# Antibody Fv substitutions against a YCII-related domain-containing protein

Target, a YCII-related domain-containing protein from Bacteroidota: MKLLFKTANPETLKSAIIRKIEDAELKTWSILESGEVKYLKHTQQWGDKGVILLTTDTEKGALVVKVLKFPSVTEELKDFEGYYYGRFCEIIFVNFPGRFTSIERIGV

Starting Fv, numbered sequentially along each chain: VH: QVQLVQSGAEVKKPGASVKVSCKASGYTFRDHHMNWVRQAPGQGLEWMGWIFPRNGYPNYAQKVQGRVTMTADTSTSTAYMDLRSLRSDDTAVYYCARFPSSYTGTYDSVWGQGTTVTVSS VL: DIVMTQTPLSLSVTPGQPASISCKSSQSGLYQGFIPVIYWYLQKPGQPPQLLIYKNTNRASGVPDRFSGSGSGTDFTLKISRVEAEDVGIYYCMQKLDRDYTFGQGTKVEIK

Predicted complex (target, then binder):
């Protein structure tokens, strides 16, 4: 499953979300950096299971949001990703309500 | 140009508290995390936590959680580390430091001169 | 919690010879497949630490090119191509993970 947040400026929205977490304005989120990639990580129960990857789709004008499971976690992605997406949506609705026009769920 | 200047040495008894100050100059103090690192005599470096001055949010190392308070005063560009319920194994040199951050594009590291805290009966 | 293991803990080097310091991150568990973010510091006698390498391989400003960082997986190496008298001190690796930092136990480098 992934979410598409339709926005005229997907790279700007991605950068703004990451910056807000790096500024420590969101107490339950952190950045997990790997090489040149920055992942969003919940600092409580969901952060033990995986991360959120933000990418952009310039053709669709969308911020692309995916929950990724750590390889060592024995829970199936489908059993926890909905809660993780819910926590991410809270960030966007509370902090960036005017920065997207629609949300589309892709896949099961 | 960028400088961190710490308060002077302290001698304390077990059970007391110590508050170390760190005055920053030469950069935008409120926009960078301020780290605290200690080094016991003959030992390695131990990260204790950081404070983000803009919003006052701290992050503490688990080993010192519950005994430490880190604060920042943006009007004086000064960070503070308050360690309570002191024990003899808290004897160390305490450093404030600005670490490199890809978030701020800062690829240097600036350390204070260190503050010796001695805890003895 | 992350543990950073340095080897060797002490190194005695003839001037002008190379030196190599290893640092291993315990991150290979939960965060398997993620590249650790590593820094290298030198603490000269009586001084605060100074940055040598940031983000695994990048030399800090003013650091001589005889210092280089490398690594793969969870294993990282600081190399000094030709040790000089001014390189004496204790070398630390440091990992940033999430919001936290962890130092290795240090490697003392001295001239024999």
């Amino acid at each position: 499953m992934k979410l598409l947040f339709k926005t005229a400026n997907p790279e700007t929205l991605k950068s703004a979300i990451i910056r807000k977490i790096e500024d420590a304005e969101l107490k339950t989120w952190s950045i997990l950096e790997s090489g040149e990639v920055k992942y969003l990580k919940h600092t409580q129960q969901w952060g033990d299971k995986g991360v959120i990857l933000l990418t952009t789709d310039t053709e669709k004008g969308a911020l692309v949001v995916k929950v990724l499971k750590f390889p060592s976690v024995t829970e199936e992605l489908k059993d926890f990703e909905g809660y993780y997406y819910g926590r991410f949506c809270e960030i966007i609705f509370v902090n960036f309500p005017g920065r997207f026009t629609s949300i589309e769920r892709i896949g099961v | 140009q960028v400088q961190l200047v710490q308060s002077g040495a302290e001698v304390k008894k077990p059970g007391a508290s110590v508050k170390v100050s760190c005055k920053a100059s030469g950069y935008t103090f409120r926009d960078h995390h301020m780290n605290w690192v200690r080094q016991a005599p003959g030992q390695g470096l131990e990260w204790m936590g950081w404070i983000f001055p803009r919003n006052g949010y701290p992050n503490y190392a688990q080993k010192v959680q519950g005994r430490v308070t880190m604060t920042a005063d943006t009007s004086t560009s000064t960070a503070y580390m308050d360690l309570r319920s002191l024990r003899s194994d808290d004897t160390a040199v305490y450093y404030c430091a600005r670490f490199p951050s890809s978030y701020t594009g800062t690829y240097d590291s600036v350390w204070g001169q260190g503050t010796t805290v001695t805890v003895s009966s | 919690d992350i543990v950073m293991t340095q080897t060797p803990l002490s190194l005695s080097v003839t001037p002008g010879q190379p030196a190599s310091i290893s640092c291993k991150s315990s991150q290979s568990g939960l965060y398997q497949g993620f590249i650790p973010v590593i820094y290298w510091y030198l603490q000269k006698p009586g001084q605060p630490p100074q940055l040598l390498i940031y983000k695994n391989t990048n030399r800090a400003s003013g650091v001589p090119d005889r210092f280089s960082g490398s690594g793969s997986g969870t294993d990282f190496t600081l190399k000094i191509s030709r040790v000089e008298a001014e390189d004496v001190g204790i070398y630390y690796c440091m990992q940033k993970l999430d919001r936290d930092y962890t130092f290795g136990q240090g490697t003392k480098v001295e001239i024999k």

All structures and binding changes here are computational predictions, not measurements.

## Candidate 1

Problem: Briefly, heavy N55T with light L30S, and predicted binding?

Solution: The pair impairs it, so the start remains the working design. Heavy N55 hydrogen-bonds to the backbone of target D23, and light L30 rests against target D48 and F70. The candidate has no reliable pose, but shorter side chains may miss these partners.

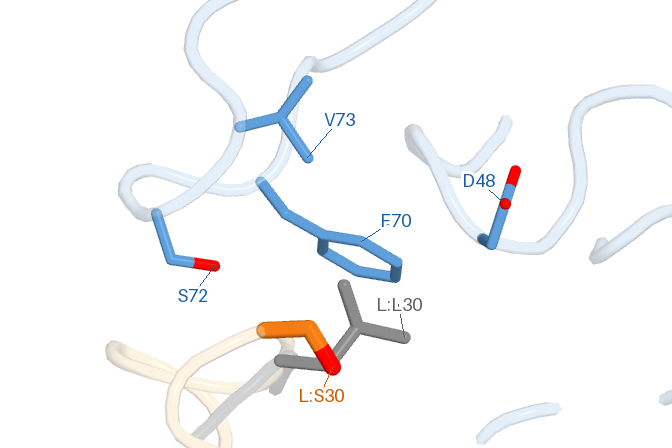
Light L30S, old side chain gray and new orange, with target D48 and F70 in blue. Here and below, any dashes link polar atoms that lie close in one sampled model; the description keeps to bonds found in a majority of the models.

## Candidate 2

Problem: Is the Fv predicted to bind better with light Y31F and D98E?

Solution: Yes, better, and both carry forward. Lacking the hydroxyl, light F31 loses a hydrogen bond to target K41 and settles against target Y39, F70 and P71, while light F34 loses some packing. Light E98 preserves the hydrogen bond to target S30 and salt bridge to target K41. Its longer reach may help, but neither substitution is isolated.

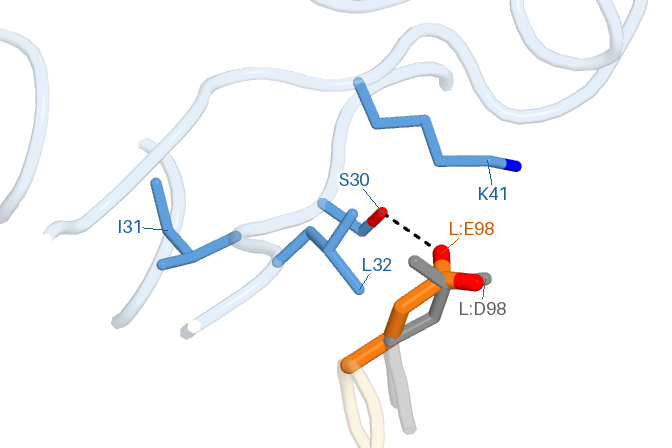
Light D98E beside target S30 and K41.

## Candidate 3

Problem: Would light G29H and F31Y leave the Fv binding differently from the working design?

Solution: Yes, more strongly in the model, and both are kept. Light H29 makes a backbone hydrogen bond to target S72, where glycine had no stable contact. The restored tyrosine again meets target L32, K41 and F70, and light F34 regains target Y39 and F70. Either substitution could contribute.

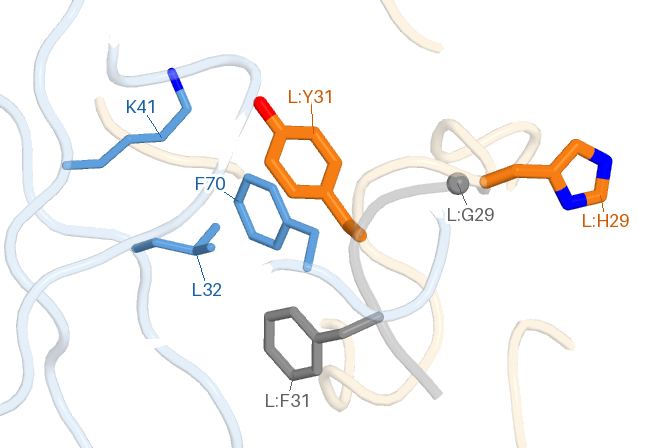
Light F31Y and G29H with target L32, K41 and F70, the old binder overlaid on the new pose.

## Candidate 4

Problem: What do heavy S102D and light F34W do to predicted affinity?

Solution: They lower it and are dropped. Heavy S102 hydrogen-bonds to target E33 and K38; aspartate forms a salt bridge with the lysine but brings negative charge near the glutamate. Light W34 touches the same largely hydrophobic patch as phenylalanine, adding bulk without new partners. Repulsion or crowding could be responsible.

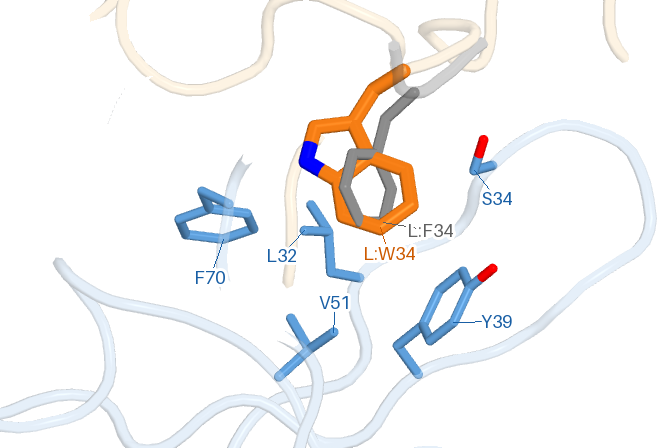
Light F34W with target L32, Y39, V51 and F70.

## Candidate 5

Problem: What is the likely effect of heavy Y57D and light E98Y?

Solution: A large predicted loss in binding, so the working design stands. The substitutions remove a ring lying against target A24 and E25, and the carboxylate engaging target S30 and K41. Heavy D57 might also repel target E25, though the new arrangement is uncertain.

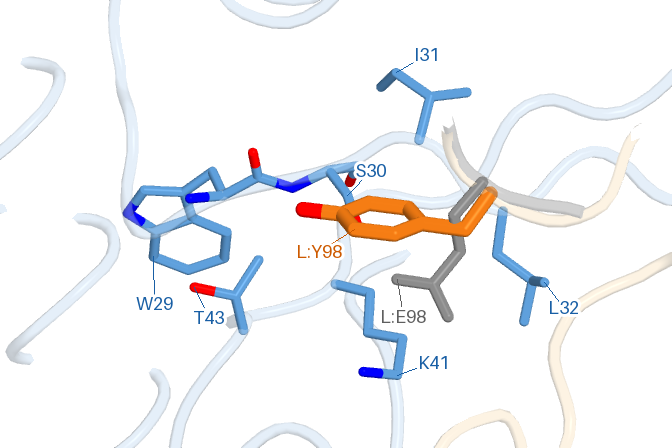
Light E98Y overlaid on the earlier pose, near target S30 and K41.

## Candidate 6

Problem: In brief, how does modelled binding respond to heavy S102D and Y107K?

Solution: It stays about the same, and neither is kept. Aspartate again gives up serine's hydrogen bonds and sits near target E33, now touching target K38 without a salt bridge. Heavy position 107 has no lasting contact either way. This points toward light F34W as the liability in candidate 4, unless heavy Y107K compensates here.

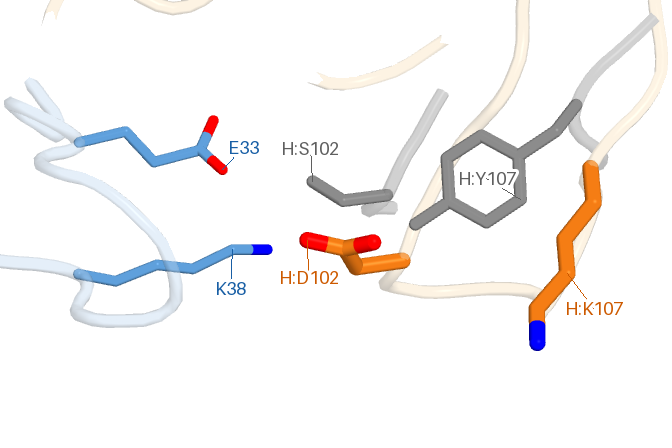
Heavy S102D and Y107K with target E33 and K38.

## Candidate 7

Problem: Does the Fv bind better in the model with heavy P100Y and Y103S?

Solution: Yes, better, and both join the working design. Heavy Y103 lies against target helix residues R19, E22 and D23; serine instead hydrogen-bonds to target E22 and K38. Heavy D31 also gains a backbone hydrogen bond to target R19. A small hydroxyl side chain may suit this charged surface. Heavy position 100 has no steady contact before or after, but removing proline could reshape the loop.

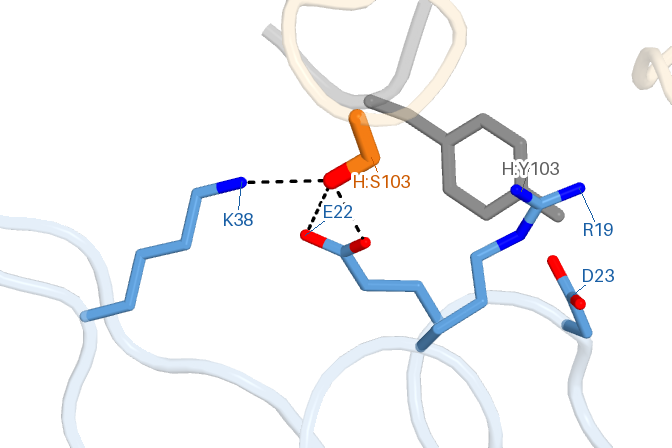
Heavy Y103S among target R19, E22, D23 and K38.

## Candidate 8

Problem: Would the Fv bind any differently with heavy Y57W and light G33T?

Solution: Yes, more weakly by prediction, so neither stays. Tryptophan extends tyrosine's contact with target A24 to L26 and K27. Light G33 only grazes target S34, whereas threonine meets target P71. However, heavy S103 loses its hydrogen bond to target K38, which may outweigh the added packing.

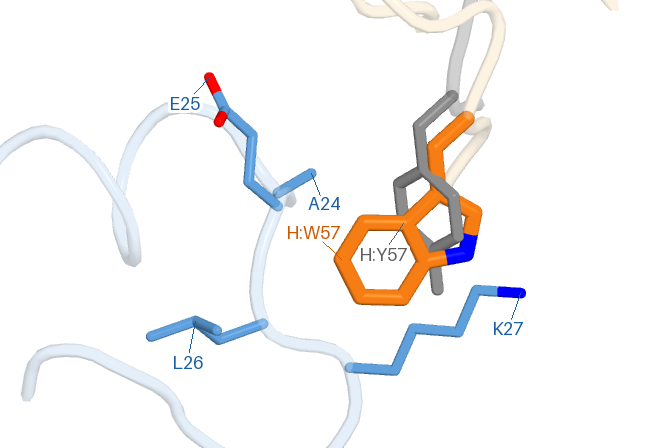
Heavy Y57W beside target A24, L26 and K27.

## Candidate 9

Problem: What do light F34E and R99Y do to computed affinity?

Solution: They lower it sharply and are discarded. Light F34 nestles among target L32, S34, Y39 and F70, while light R99 hydrogen-bonds to the backbone of target K27 and W29. No dependable pose emerges, but glutamate probably suits the nonpolar patch poorly, and tyrosine lacks arginine's multiple hydrogen-bond donors.

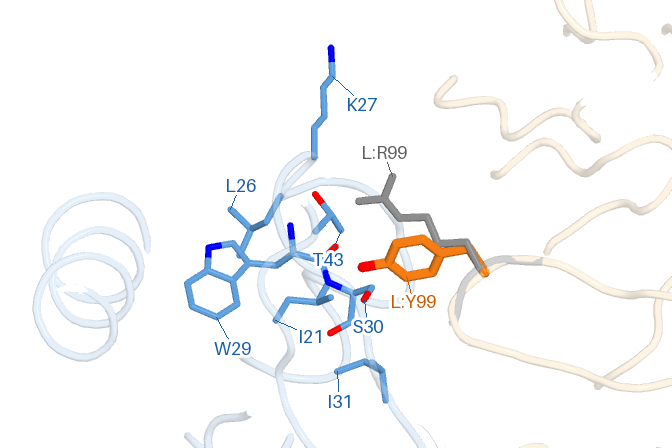
Light R99Y overlaid on the earlier pose, near target K27 and W29.

## Candidate 10

Problem: What effect is expected from heavy Y57V and light I35T?

Solution: No real change in predicted binding, and the working design stays. Valine still touches target A24, suggesting that a ring is unnecessary there. Light position 35 bonds to target S34 through its backbone, which threonine does as well.

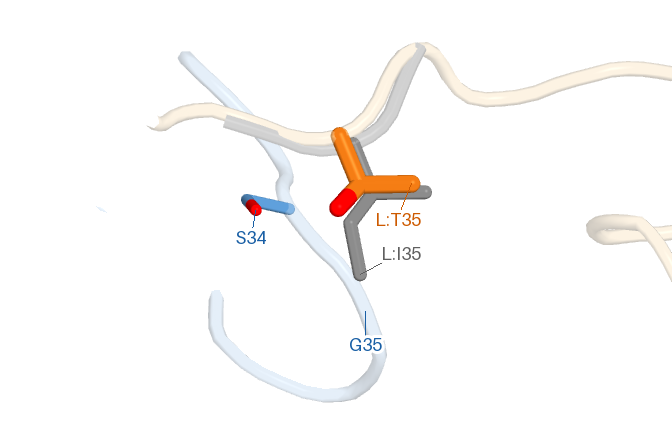
Light I35T beside target S34 and G35.

## Candidate 11

Problem: Briefly, heavy H33Y with S103D, and predicted binding?

Solution: The pair greatly impairs it and is dropped. Heavy Y33 retains histidine's hydrogen bond to the backbone of target E22 and adds one to that of A24. Heavy D103 trades serine's hydrogen bonds for a salt bridge to target K38 and a like charge beside target E22. Repulsion is plausible, though tyrosine's bulk may also matter.

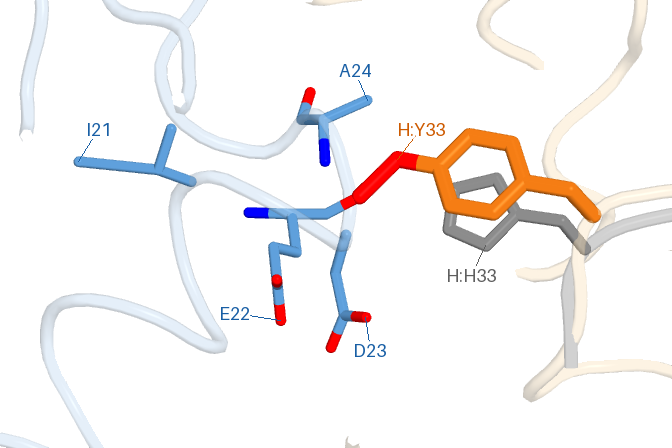
Heavy H33Y with target E22 and A24.

## Candidate 12

Problem: Is binding expected to be better with light L30F and K55H?

Solution: No, the prediction is far worse, and neither is kept. Light K55 forms salt bridges with target E33 and E36, which mostly neutral histidine would struggle to maintain. Phenylalanine may crowd leucine's place against target D48 and F70. Without a trustworthy pose, both explanations are tentative.

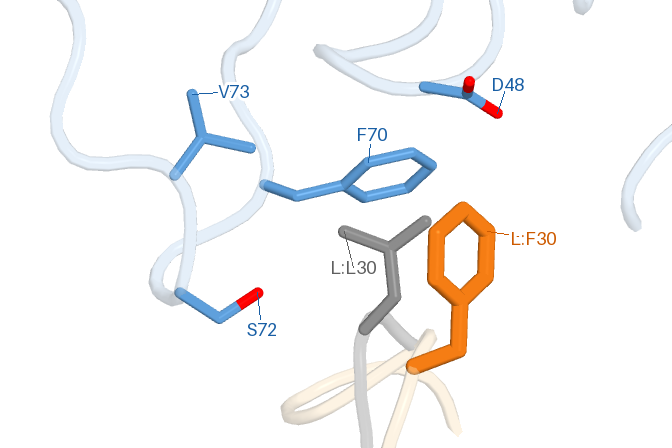
Light L30F near target D48 and F70.

## Candidate 13

Problem: Would light Y31W and F34E make the Fv bind differently?

Solution: Yes, far more weakly in the model, so both are dropped. The original rings share target L32 and F70, and the candidate cannot be placed confidently. A second large loss involving light F34E suggests that charge is unwelcome there, though it is never tested alone.

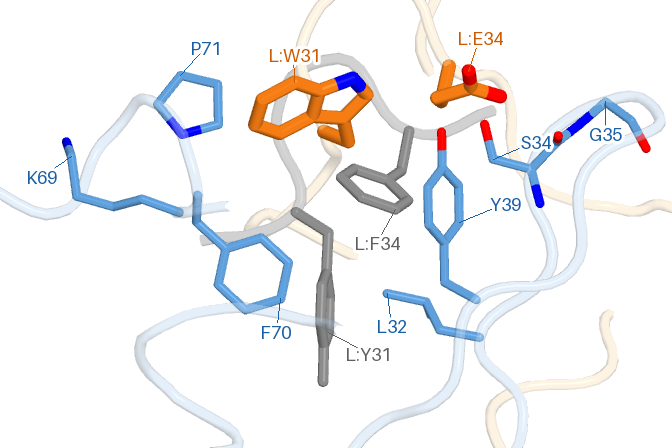
Light Y31W and F34E overlaid on the earlier pose, near target L32, Y39 and F70.

## Candidate 14

Problem: What do heavy T104S and light E98G do to modelled affinity?

Solution: They lower it greatly and are set aside. Heavy T104 merely brushes target R19, whereas glycine removes the side chain holding target S30 and K41. The missing carboxylate seems the likelier cause, although no reliable pose confirms it.

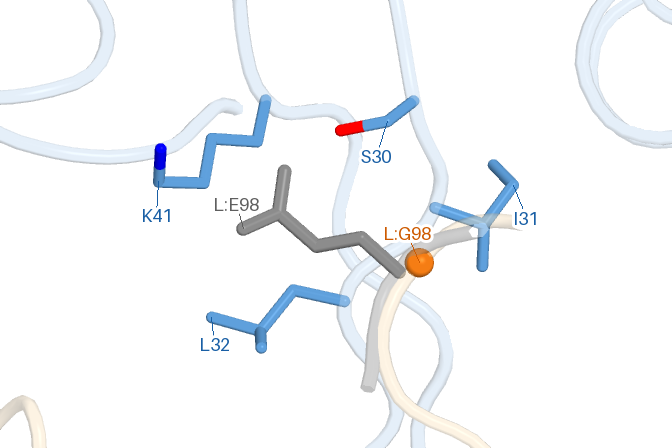
Light E98G beside target S30 and K41.

## Candidate 15

Problem: What is the likely effect of light Y31L and V37I?

Solution: A predicted loss in binding, so neither is kept. Light L31 retains target F70 but loses L32 and K41, and light L30 leaves target D48 and F70. Isoleucine adds target S34 to valine's contact with target E33, apparently too little to compensate.

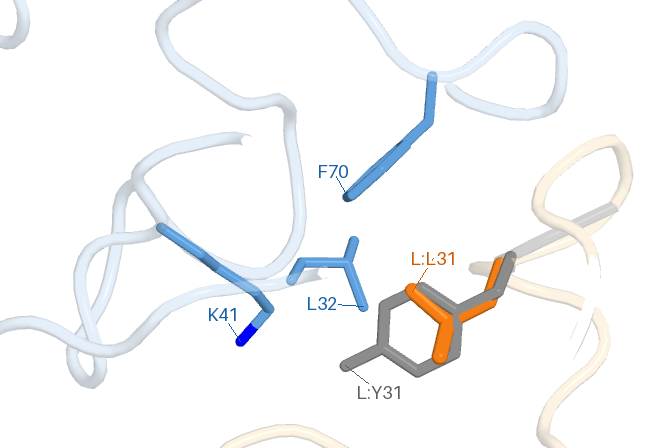
Light Y31L with target L32, K41 and F70.

## What the predictions favor

Candidate 7 is best overall, with far better predicted binding than the start and a confidently modelled interface. It carries heavy P100Y and Y103S with light G29H and D98E.

Final sequence: VH: QVQLVQSGAEVKKPGASVKVSCKASGYTFRDHHMNWVRQAPGQGLEWMGWIFPRNGYPNYAQKVQGRVTMTADTSTSTAYMDLRSLRSDDTAVYYCARFYSSSTGTYDSVWGQGTTVTVSS VL: DIVMTQTPLSLSVTPGQPASISCKSSQSHLYQGFIPVIYWYLQKPGQPPQLLIYKNTNRASGVPDRFSGSGSGTDFTLKISRVEAEDVGIYYCMQKLERDYTFGQGTKVEIK

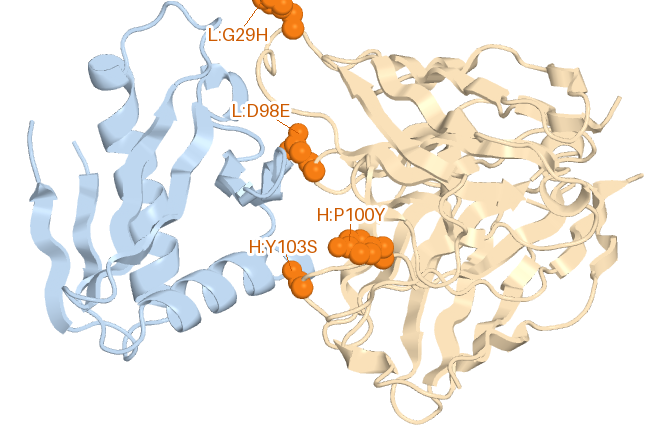
The final complex, target pale blue and binder pale orange, with side chains that differ from the start as orange spheres.

Because substitutions come in pairs, individual preferences are inferred. On the light chain, the predictions favor L30, an aromatic Y or F at 31, and F34 around target L32, Y39 and F70. They also favor an acid at light 98 for target K41, light K55 for target E33 and E36, and light R99 as a donor to the target backbone.

On the heavy chain, they favor small, neutral S103 between target E22 and K38, accompanied by heavy Y100, and retain N55 against the backbone of target D23. Heavy 57 tolerates valine, and light 35 threonine.

They disfavor acids at light 34 and heavy 57 or 103, removal of the light chain's salt bridges, and extra bulk at sites that are already packed.